# Editing a nanobody against an Aeromicrobium cutinase family protein

The target was a cutinase family protein from Aeromicrobium: MNHRLTRAAATLVALLLLSGCSPRADDPVRTPTGPLLTARTCADLVVIGARGSMQSADRNLGVGTEVRVTVEQLARRLRQRADVTVHMEPVLYDSSPTPTAAGFLRNTAAGGRLALDRLASLAAECPSSRFALVGFSQGAHVVHTAAMSVPPSVRSRVALIAMIADPTDNPGDPIARWSYAAQPTGGHGRLGAGPQIPTPLRHAAISFCVAGDAICNDRGAPGSGQSPTHKHFYERPANAAITAEQLDRVLRRNGV

The starting nanobody, numbered sequentially, was: QVQLVESGGGLVQAGGSLRLSCAASGFTDSFVDMGWYRQAPGKEREFVAAINLIGGGTYYADSVKGRFTISRDNAKNTVYLQMNSLKPEDTAVYYCAVRAWRGRDPFGLYDYWGQGTQVTVSS

Predicted structure:
């Protein structure tokens, strides 16, 4: 039984109602909202989400907290402005810690292949759907890696490639960037500046990094360890709402 | 066991050039970047330049951009710092450093340091 991937529900309004009609919310129900992220598989926008390191596949629909919260905020905006439906599903890759950078890259490369395979399958199954790849931290690198190899036959259907706190963030990549501040960040991903997103996909790509996040904004200073900002900034609802606003701008630009 | 051996330091007149080398050995498949830091007497150690061993990108402190060039020889796990247009304020002990991935902590990098090589730039 797949608890992490709630069933897509084209008629979600009814889902609230194990004991009644549609909708089935309990007492003075906060507006019944139906599943924002588990509509029918062939929703208008299908999001393939990639969780960060050590985040459980059994929580947050398998996409990790930061992706889950951000895409929920995005889905609310899309429903309100254009009645766009959203389905989100995870890349189920090995996000375990590894003893080497090579092991990390091997795992994210495998995740990228899984994402591309699923994208191809969904594109064939869902001819009217548009696609988004959204990843946080290690999952941002999964998405970055996948973006390098999106087949030409499906490129026009990819409307969003969102890399949140990418450990290979490349400040020289001519894609959209958001720093949550007036000034851009001055650094690069902790694992080095990654390859530039291929030209046909640049219009869909956006990178997010707040200055205090040493994982995506490494300036070469000595030291190591976890970045508290990396762990906590992007999951906060106010910050996730800002991220979602920027994702919505990219999607609007690309006809979603 | 990571070991870093610097060479190439010395005395040079202002405007001159030096080339530093750092040869690394040990668990090199865990290396993320290699670079140079420097420490002048009475000052804190400061970043100079680094090269990412995964993506090949190079990074420089603002004070050395355009004058210093970092490069690598992948076959020998060696990085070089070509220092041109040297100024008296470049006088310092130059340390080679490696930041290596250690699997105890996601993206946790561990610093390994060489013993340093003296660079002295005279007026």
């Amino acid at each position: 039984m797949n608890h992490r991937l709630t069933r897509a529900a084209a008629t979600l309004v009814a889902l609230l109602l194990l004991s009644g009609c549609s909708p089935r919310a309990d007492d003075p129900v906060r507006t019944p909202t139906g599943p924002l992220l588990t509509a029918r598989t062939c929703a208008d926008l299908v999001v393939i989400g990639a969780r960060g390191s050590m985040q459980s596949a059994d929580r947050n629909l398998g996409v990790g907290t930061e992706v889950r919260v951000t895409v929920e905020q995005l889905a609310r905006r899309l429903r309100q402005r254009a009645d766009v439906t959203v389905h989100m599903e995870p890349v189920l890759y090995d996000s375990s810690p590894t003893p080497t950078a090579a092991g990390f890259l091997r795992n994210t490369a495998a995740g990228g292949r899984l994402a591309l395979d699923r994208l191809a399958s969904l594109a064939a199954e869902c001819p009217s759907s548009r696609f988004a790849l959204v990843g946080f931290s290690q999952g941002a690198h999964v998405v970055h890696t996948a973006a390098m190899s999106v087949p030409p036959s499906v490129r026009s259907r990819v409307a969003l490639i969102a890399m949140i706190a990418d450990p290979t963030d490349n400040p020289g990549d001519p894609i959209a960037r958001w720093s949550y501040a007036a000034q851009p960040t001055g650094g690069h991903g902790r694992l080095g500046a990654g390859p530039q997103i291929p030209t046909p996909l640049r219009h869909a790509a956006i990178s997010f990094c707040v200055a205090g996040d040493a994982i995506c904004n490494d300036r070469g200073a000595p030291g190591s360890g976890q970045s508290p900002t990396h762990k906590h900034f992007y999951e906060r609802p106010a910050n996730a709402a800002i991220t979602a606003e920027q994702l919505d701008r990219v999607l609007r630009r690309n006809g979603v | 066991q990571v070991q870093l051996v610097e060479s190439g330091g010395g005395l040079v007149q202002a405007g001159g050039s030096l080339r530093l080398s750092c040869a690394a050995s040990g668990f090199t498949d865990s290396f993320v970047d290699m670079g140079w830091y420097r420490q002048a007497p009475g000052k804190e150690r400061e970043f100079v330049a680094a090269i990412n061993l995964i993506g090949g990108g190079t990074y420089y402190a603002d004070s050395v951009k355009g004058r210093f060039t970092i490069s690598r020889d992948n076959a020998k796990n060696t990085v070089y710092l070509q220092m041109n247009s040297l100024k008296p304020e470049d006088t310092a002990v130059y340390y080679c450093a490696v930041r290596a991935w250690r699997g105890r902590d996601p993206f946790g990098l561990y610093d390994y340091w060489g013993q340093g090589t003296q660079v002295t730039v005279s007026s």

All structures and outcomes here were computed, not measured.

## N52T, L109T and D111Q

The binder's Asn52 (CDR2) and Asp111 (CDR3) hydrogen-bonded to the target backbone at Leu191 and Gly223, respectively, while Leu109 (CDR3) lay against target Arg190. When the three edits were introduced, predicted binding declined.

Thr109 hydrogen-bonded to Arg190, but both backbone bonds gave way to simple packing. Their loss may have outweighed the gain.

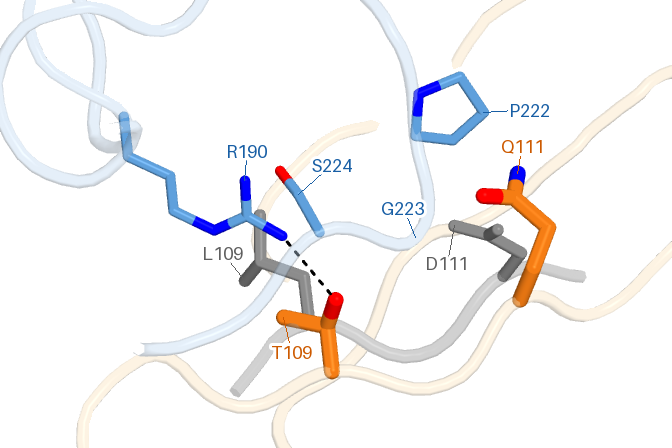
L109T and D111Q near target Arg190, Pro222 and Gly223, with old side chains gray, new ones orange and target residues blue. Dashes in these pictures mark polar contacts in a single prediction; the description keeps to bonds found in a majority of the models.

## W101Q and P106M

In CDR3, Trp101 hydrogen-bonded to the backbone of target Thr98 and covered target Pro99 through Ala101, Phe104 and Leu191; Pro106 met target Met54. Engineered into the running best, the pair greatly loosened predicted binding.

The variant could not be placed reliably, so contacts offered no explanation. Losing both a broad aromatic surface and proline's rigidity was a plausible cause.

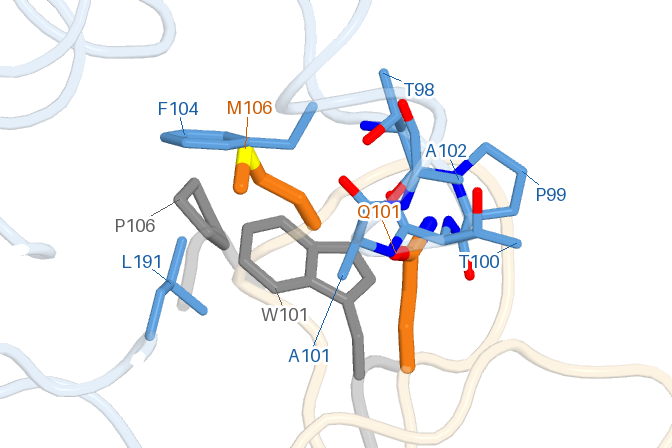
W101Q and P106M, overlaid on the earlier pose, near target Thr98, Pro99 and Phe104.

## Y59H and W101V

Tyr59 in CDR2 rested against target His188, and its replacement accompanied a valine in place of Trp101. The computed verdict was detrimental.

Again no dependable pose emerged. Both side chains shrank, perhaps burying less surface.

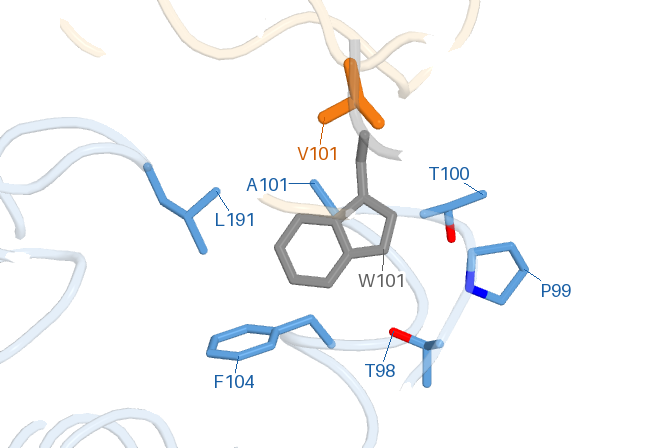
W101V beside target Pro99, Ala101, Phe104 and Leu191.

## G108N and L109W

Gly108 in CDR3 only grazed target Ser224, beside Leu109 on target Arg190. With these edits in the running best, modelled binding declined.

Asn108 reached target Gln226, and Trp109 spread across Arg190, Ile215 and Gly225. The added contacts did not explain the decline, though the loop may have needed glycine's backbone freedom.

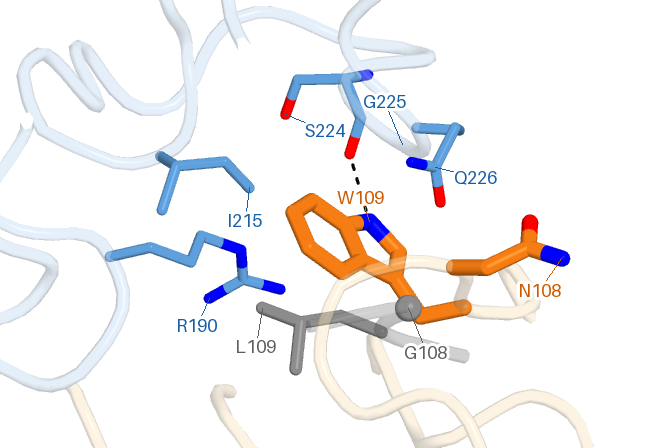
L109W and G108N near target Arg190, Ile215 and Gln226.

## G55V

Gly55 in CDR2 had no consistent contact with the target. Placing valine there greatly tightened predicted binding, and the edit was carried forward.

Val55 settled against target Gly192 and Ala193, although the binder's Val32 left Leu191. Such small residues leave a loop's backbone accessible, and a compact hydrophobic side chain probably covered it well.

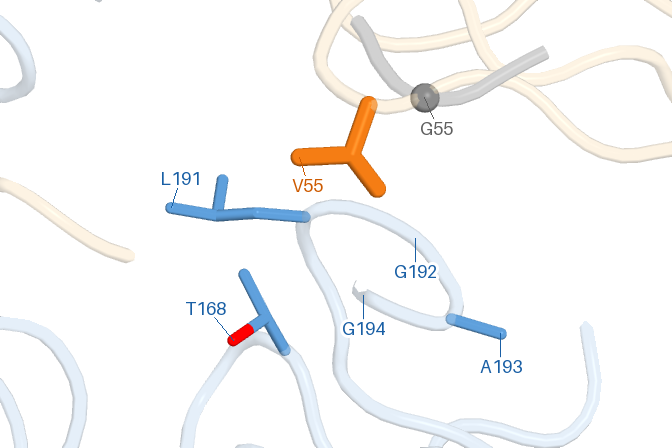
G55V beside target Leu191, Gly192 and Ala193.

## W101V and G103Y

Trp101 still bonded to the backbone of target Thr98, while its CDR3 neighbor Gly103 brushed Thr98 and Pro99. Against the new running best, this pair was predicted to be detrimental.

Tyr103 leaned on target Pro99, but Val101 lost the hydrogen bond and scarcely reached the target. Valine was probably too short here.

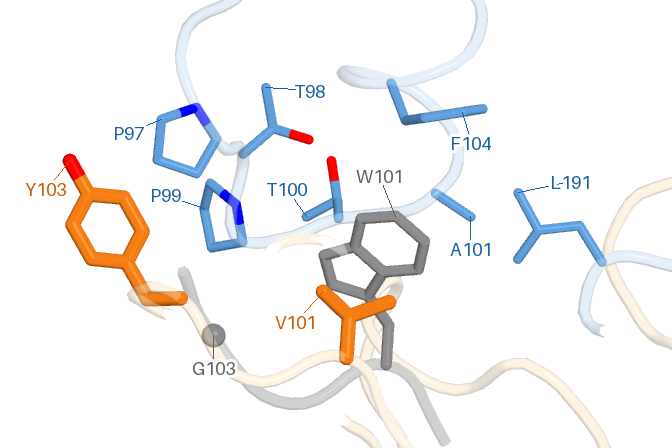
W101V and G103Y near target Thr98, Pro99 and Thr100.

## I54S and G56S

In CDR2, Ile54 sat among target Ala101, Leu105 and Leu191, and Gly56 skimmed Gly192 and Ala193. When both became serine, predicted binding fell.

Ser54 kept only glancing contacts, and Ser56 found no steady partner. A small polar residue likely suited the hydrophobic patch around binder position 54 poorly.

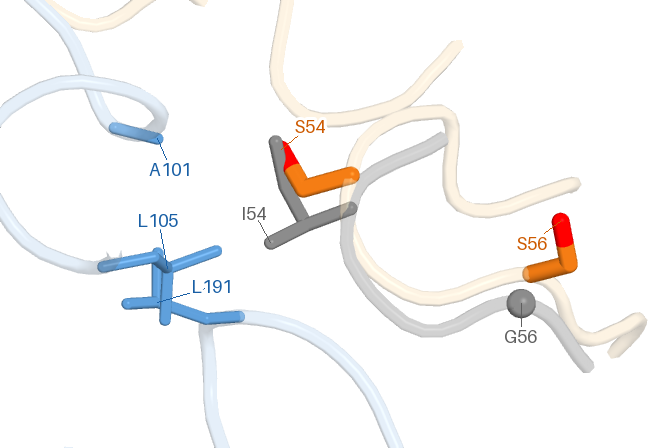
I54S and G56S with target Ala101, Leu105 and Leu191.

## R99S and L109I

Arg99 in CDR3 formed a salt bridge with target Asp218 and bonded to the Ala221 backbone, despite lying near the like-charged target Arg190, which Leu109 touched. Together, the edits sharply loosened modelled binding.

Ile109 stayed on Arg190, which gained a hydrogen bond from Ser99 and a salt bridge from binder Asp111. These apparently could not replace the Asp218 bridge and a lost bond between the binder's Phe107 backbone and Arg190.

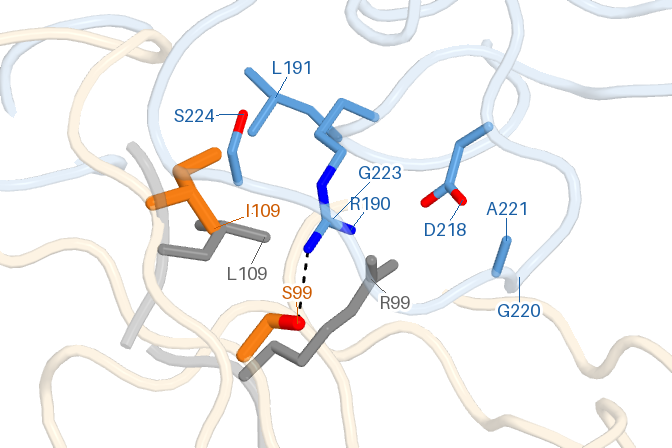
L109I and R99S near target Arg190, Asp218 and Ala221.

## G56S, F107Y and G108L

Phe107 in CDR3 nestled among target Phe104, Pro167, Leu191, Ile215 and Gln226, whereas both binder glycines made only marginal contact. The prediction for this variant was unfavorable.

Tyr107 bonded to the target's Gln138 backbone but lost Phe104; Leu108 met Gly225 and Gln226, and Ser56 made no lasting contact. Burying a hydroxyl in a mostly nonpolar pocket may have been costly, as may replacing either glycine.

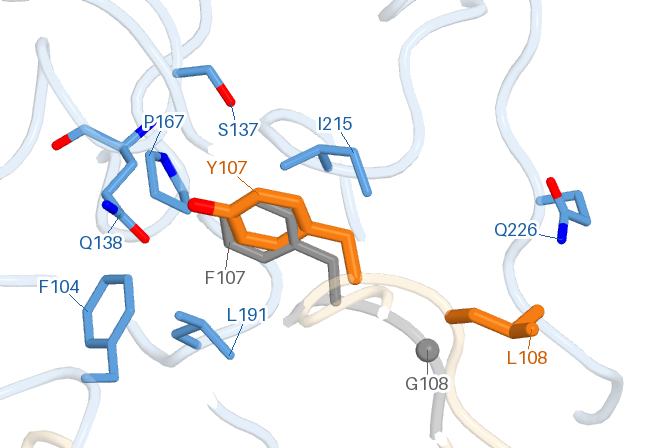
F107Y and G108L among target Phe104, Gln138, Ile215 and Gln226.

## R104P

The binder's Arg104, in CDR3, lay against target Pro97. When proline was introduced, predicted binding held about steady, and the edit was not kept.

Pro104 only brushed target Met54 and Pro97, suggesting that arginine had contributed little overall.

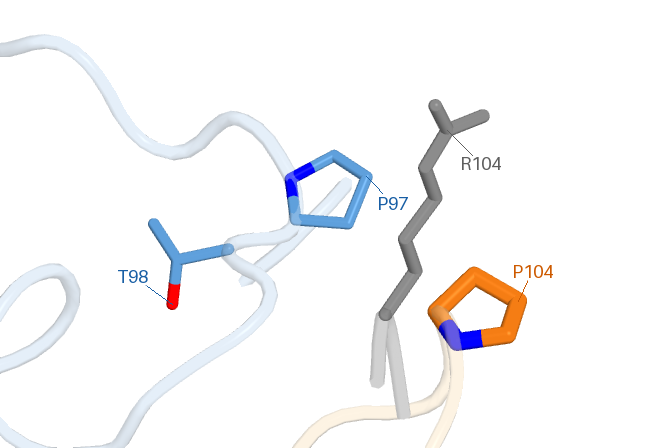
R104P beside target Pro97 and Thr98.

## R99H and G108S

This variant replaced Arg99, the partner of target Asp218, and Gly108, which grazed target Ser224 and Gly225. Built into the running best, the edits greatly weakened predicted binding.

Both new residues hardly touched the target, and the Phe107 backbone again lost its bond to Arg190. Histidine, shorter and mostly neutral, was presumably unable to sustain the salt bridge.

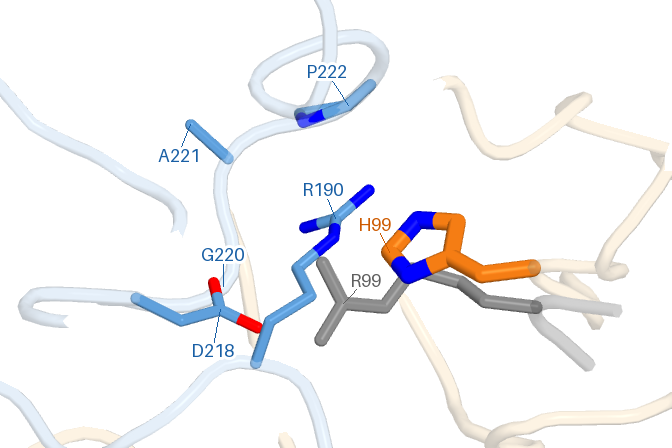
R99H near target Asp218, Gly220 and Ala221.

## I54V and D111I

Ile54 occupied the target's Ala101, Leu105 and Leu191 patch, while Asp111 touched target Pro222 and bonded to the Gly223 backbone. The computed verdict was beneficial, and both edits joined G55V in the running best.

Val54 kept the same partners, Ile111 lay across Pro222 and Gly223, and binder Val32 regained Leu191. Nonpolar packing may have served better than a charged group that was costly to desolvate, although neither edit was tested alone.

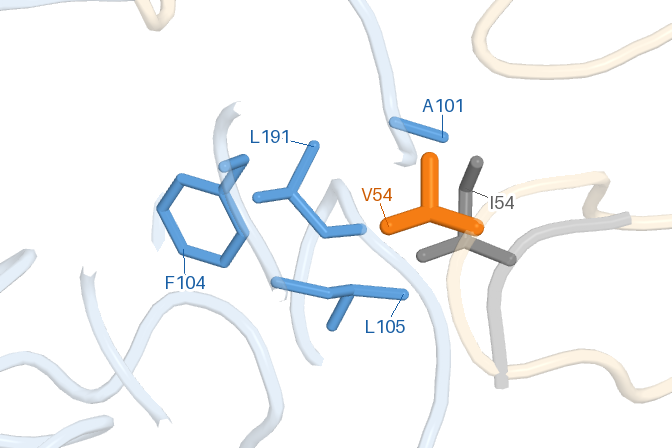
I54V among target Ala101, Leu105 and Leu191.

## S30R, G56L and R99P

Ser30 in CDR1 lightly touched target Pro99, Gly56 skimmed Gly192 and Ala193, and Arg99 still paired with Asp218. When these edits entered the running best, predicted binding dropped steeply.

No trustworthy pose was available to interpret. Proline could not have kept the salt bridge, however, and may also have distorted CDR3.

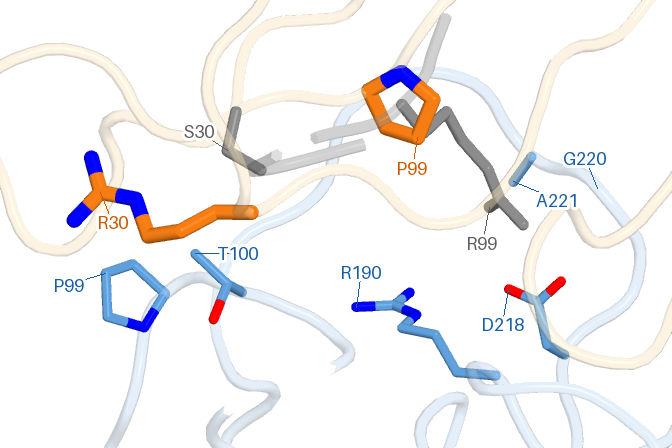
R99P and S30R, overlaid on the earlier pose, near target Pro99, Arg190 and Asp218.

## W101L, R104L and Y110S

Within CDR3, Trp101 now covered target Pro99, Thr100, Ala101 and Leu191, Arg104 grazed target Met54 and Pro97, and Tyr110 had no stable contact. Engineered into the running best, the three edits tightened predicted binding and were kept.

Leu101 retained target Pro99 and Thr100, Leu104 stretched along Pro97 through Pro99, and Ser110 just reached Pro222. Binder Asp33 no longer sat near the like-charged Asp218, though framework Tyr37 lost its bond to Gly220. The leucines may have jointly covered the proline-rich loop, but no edit could be credited separately.

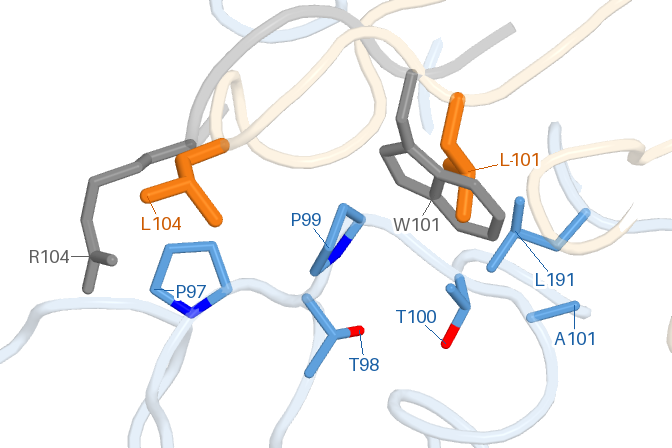
W101L and R104L along target Pro97, Thr98, Pro99 and Thr100.

## The design with I54V, G55V, W101L, R104L, Y110S and D111I

The overall best, predicted to bind far better than the starting nanobody, was: QVQLVESGGGLVQAGGSLRLSCAASGFTDSFVDMGWYRQAPGKEREFVAAINLVVGGTYYADSVKGRFTISRDNAKNTVYLQMNSLKPEDTAVYYCAVRALRGLDPFGLSIYWGQGTQVTVSS

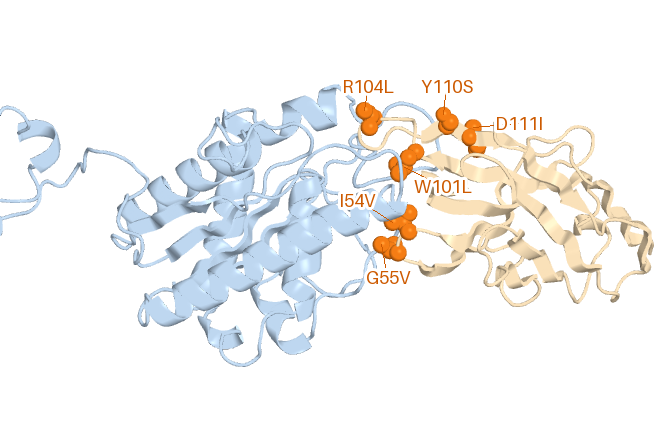
The final complex, with the target pale blue, the binder pale orange and the changed side chains as orange spheres.

The predictions favored keeping two CDR3 anchors: Arg99, paired with target Asp218, and Phe107, enclosed by target Phe104, Pro167, Leu191 and Ile215. Every variant lacking Arg99 fared far worse, although each carried other edits. Asn52, Tyr59, Pro106 and Leu109 also remained in the interface.

Around these, the predictions favored aliphatic side chains: valine at binder position 55 against the Gly192 loop, the only gain traced to a single edit; valine or isoleucine at 54 beside target Leu105; leucines at 101 and 104 along the Pro97 to Thr100 loop; and isoleucine at 111 on Pro222.

They disfavored variants with serine at 54, valine or glutamine at 101, tyrosine at 107, or replacements of Gly56, Gly108 or Leu109, all tested only in combination. Extra bulk or a new hydrogen bond did not reliably improve predicted binding; modest nonpolar side chains around an intact salt bridge did best.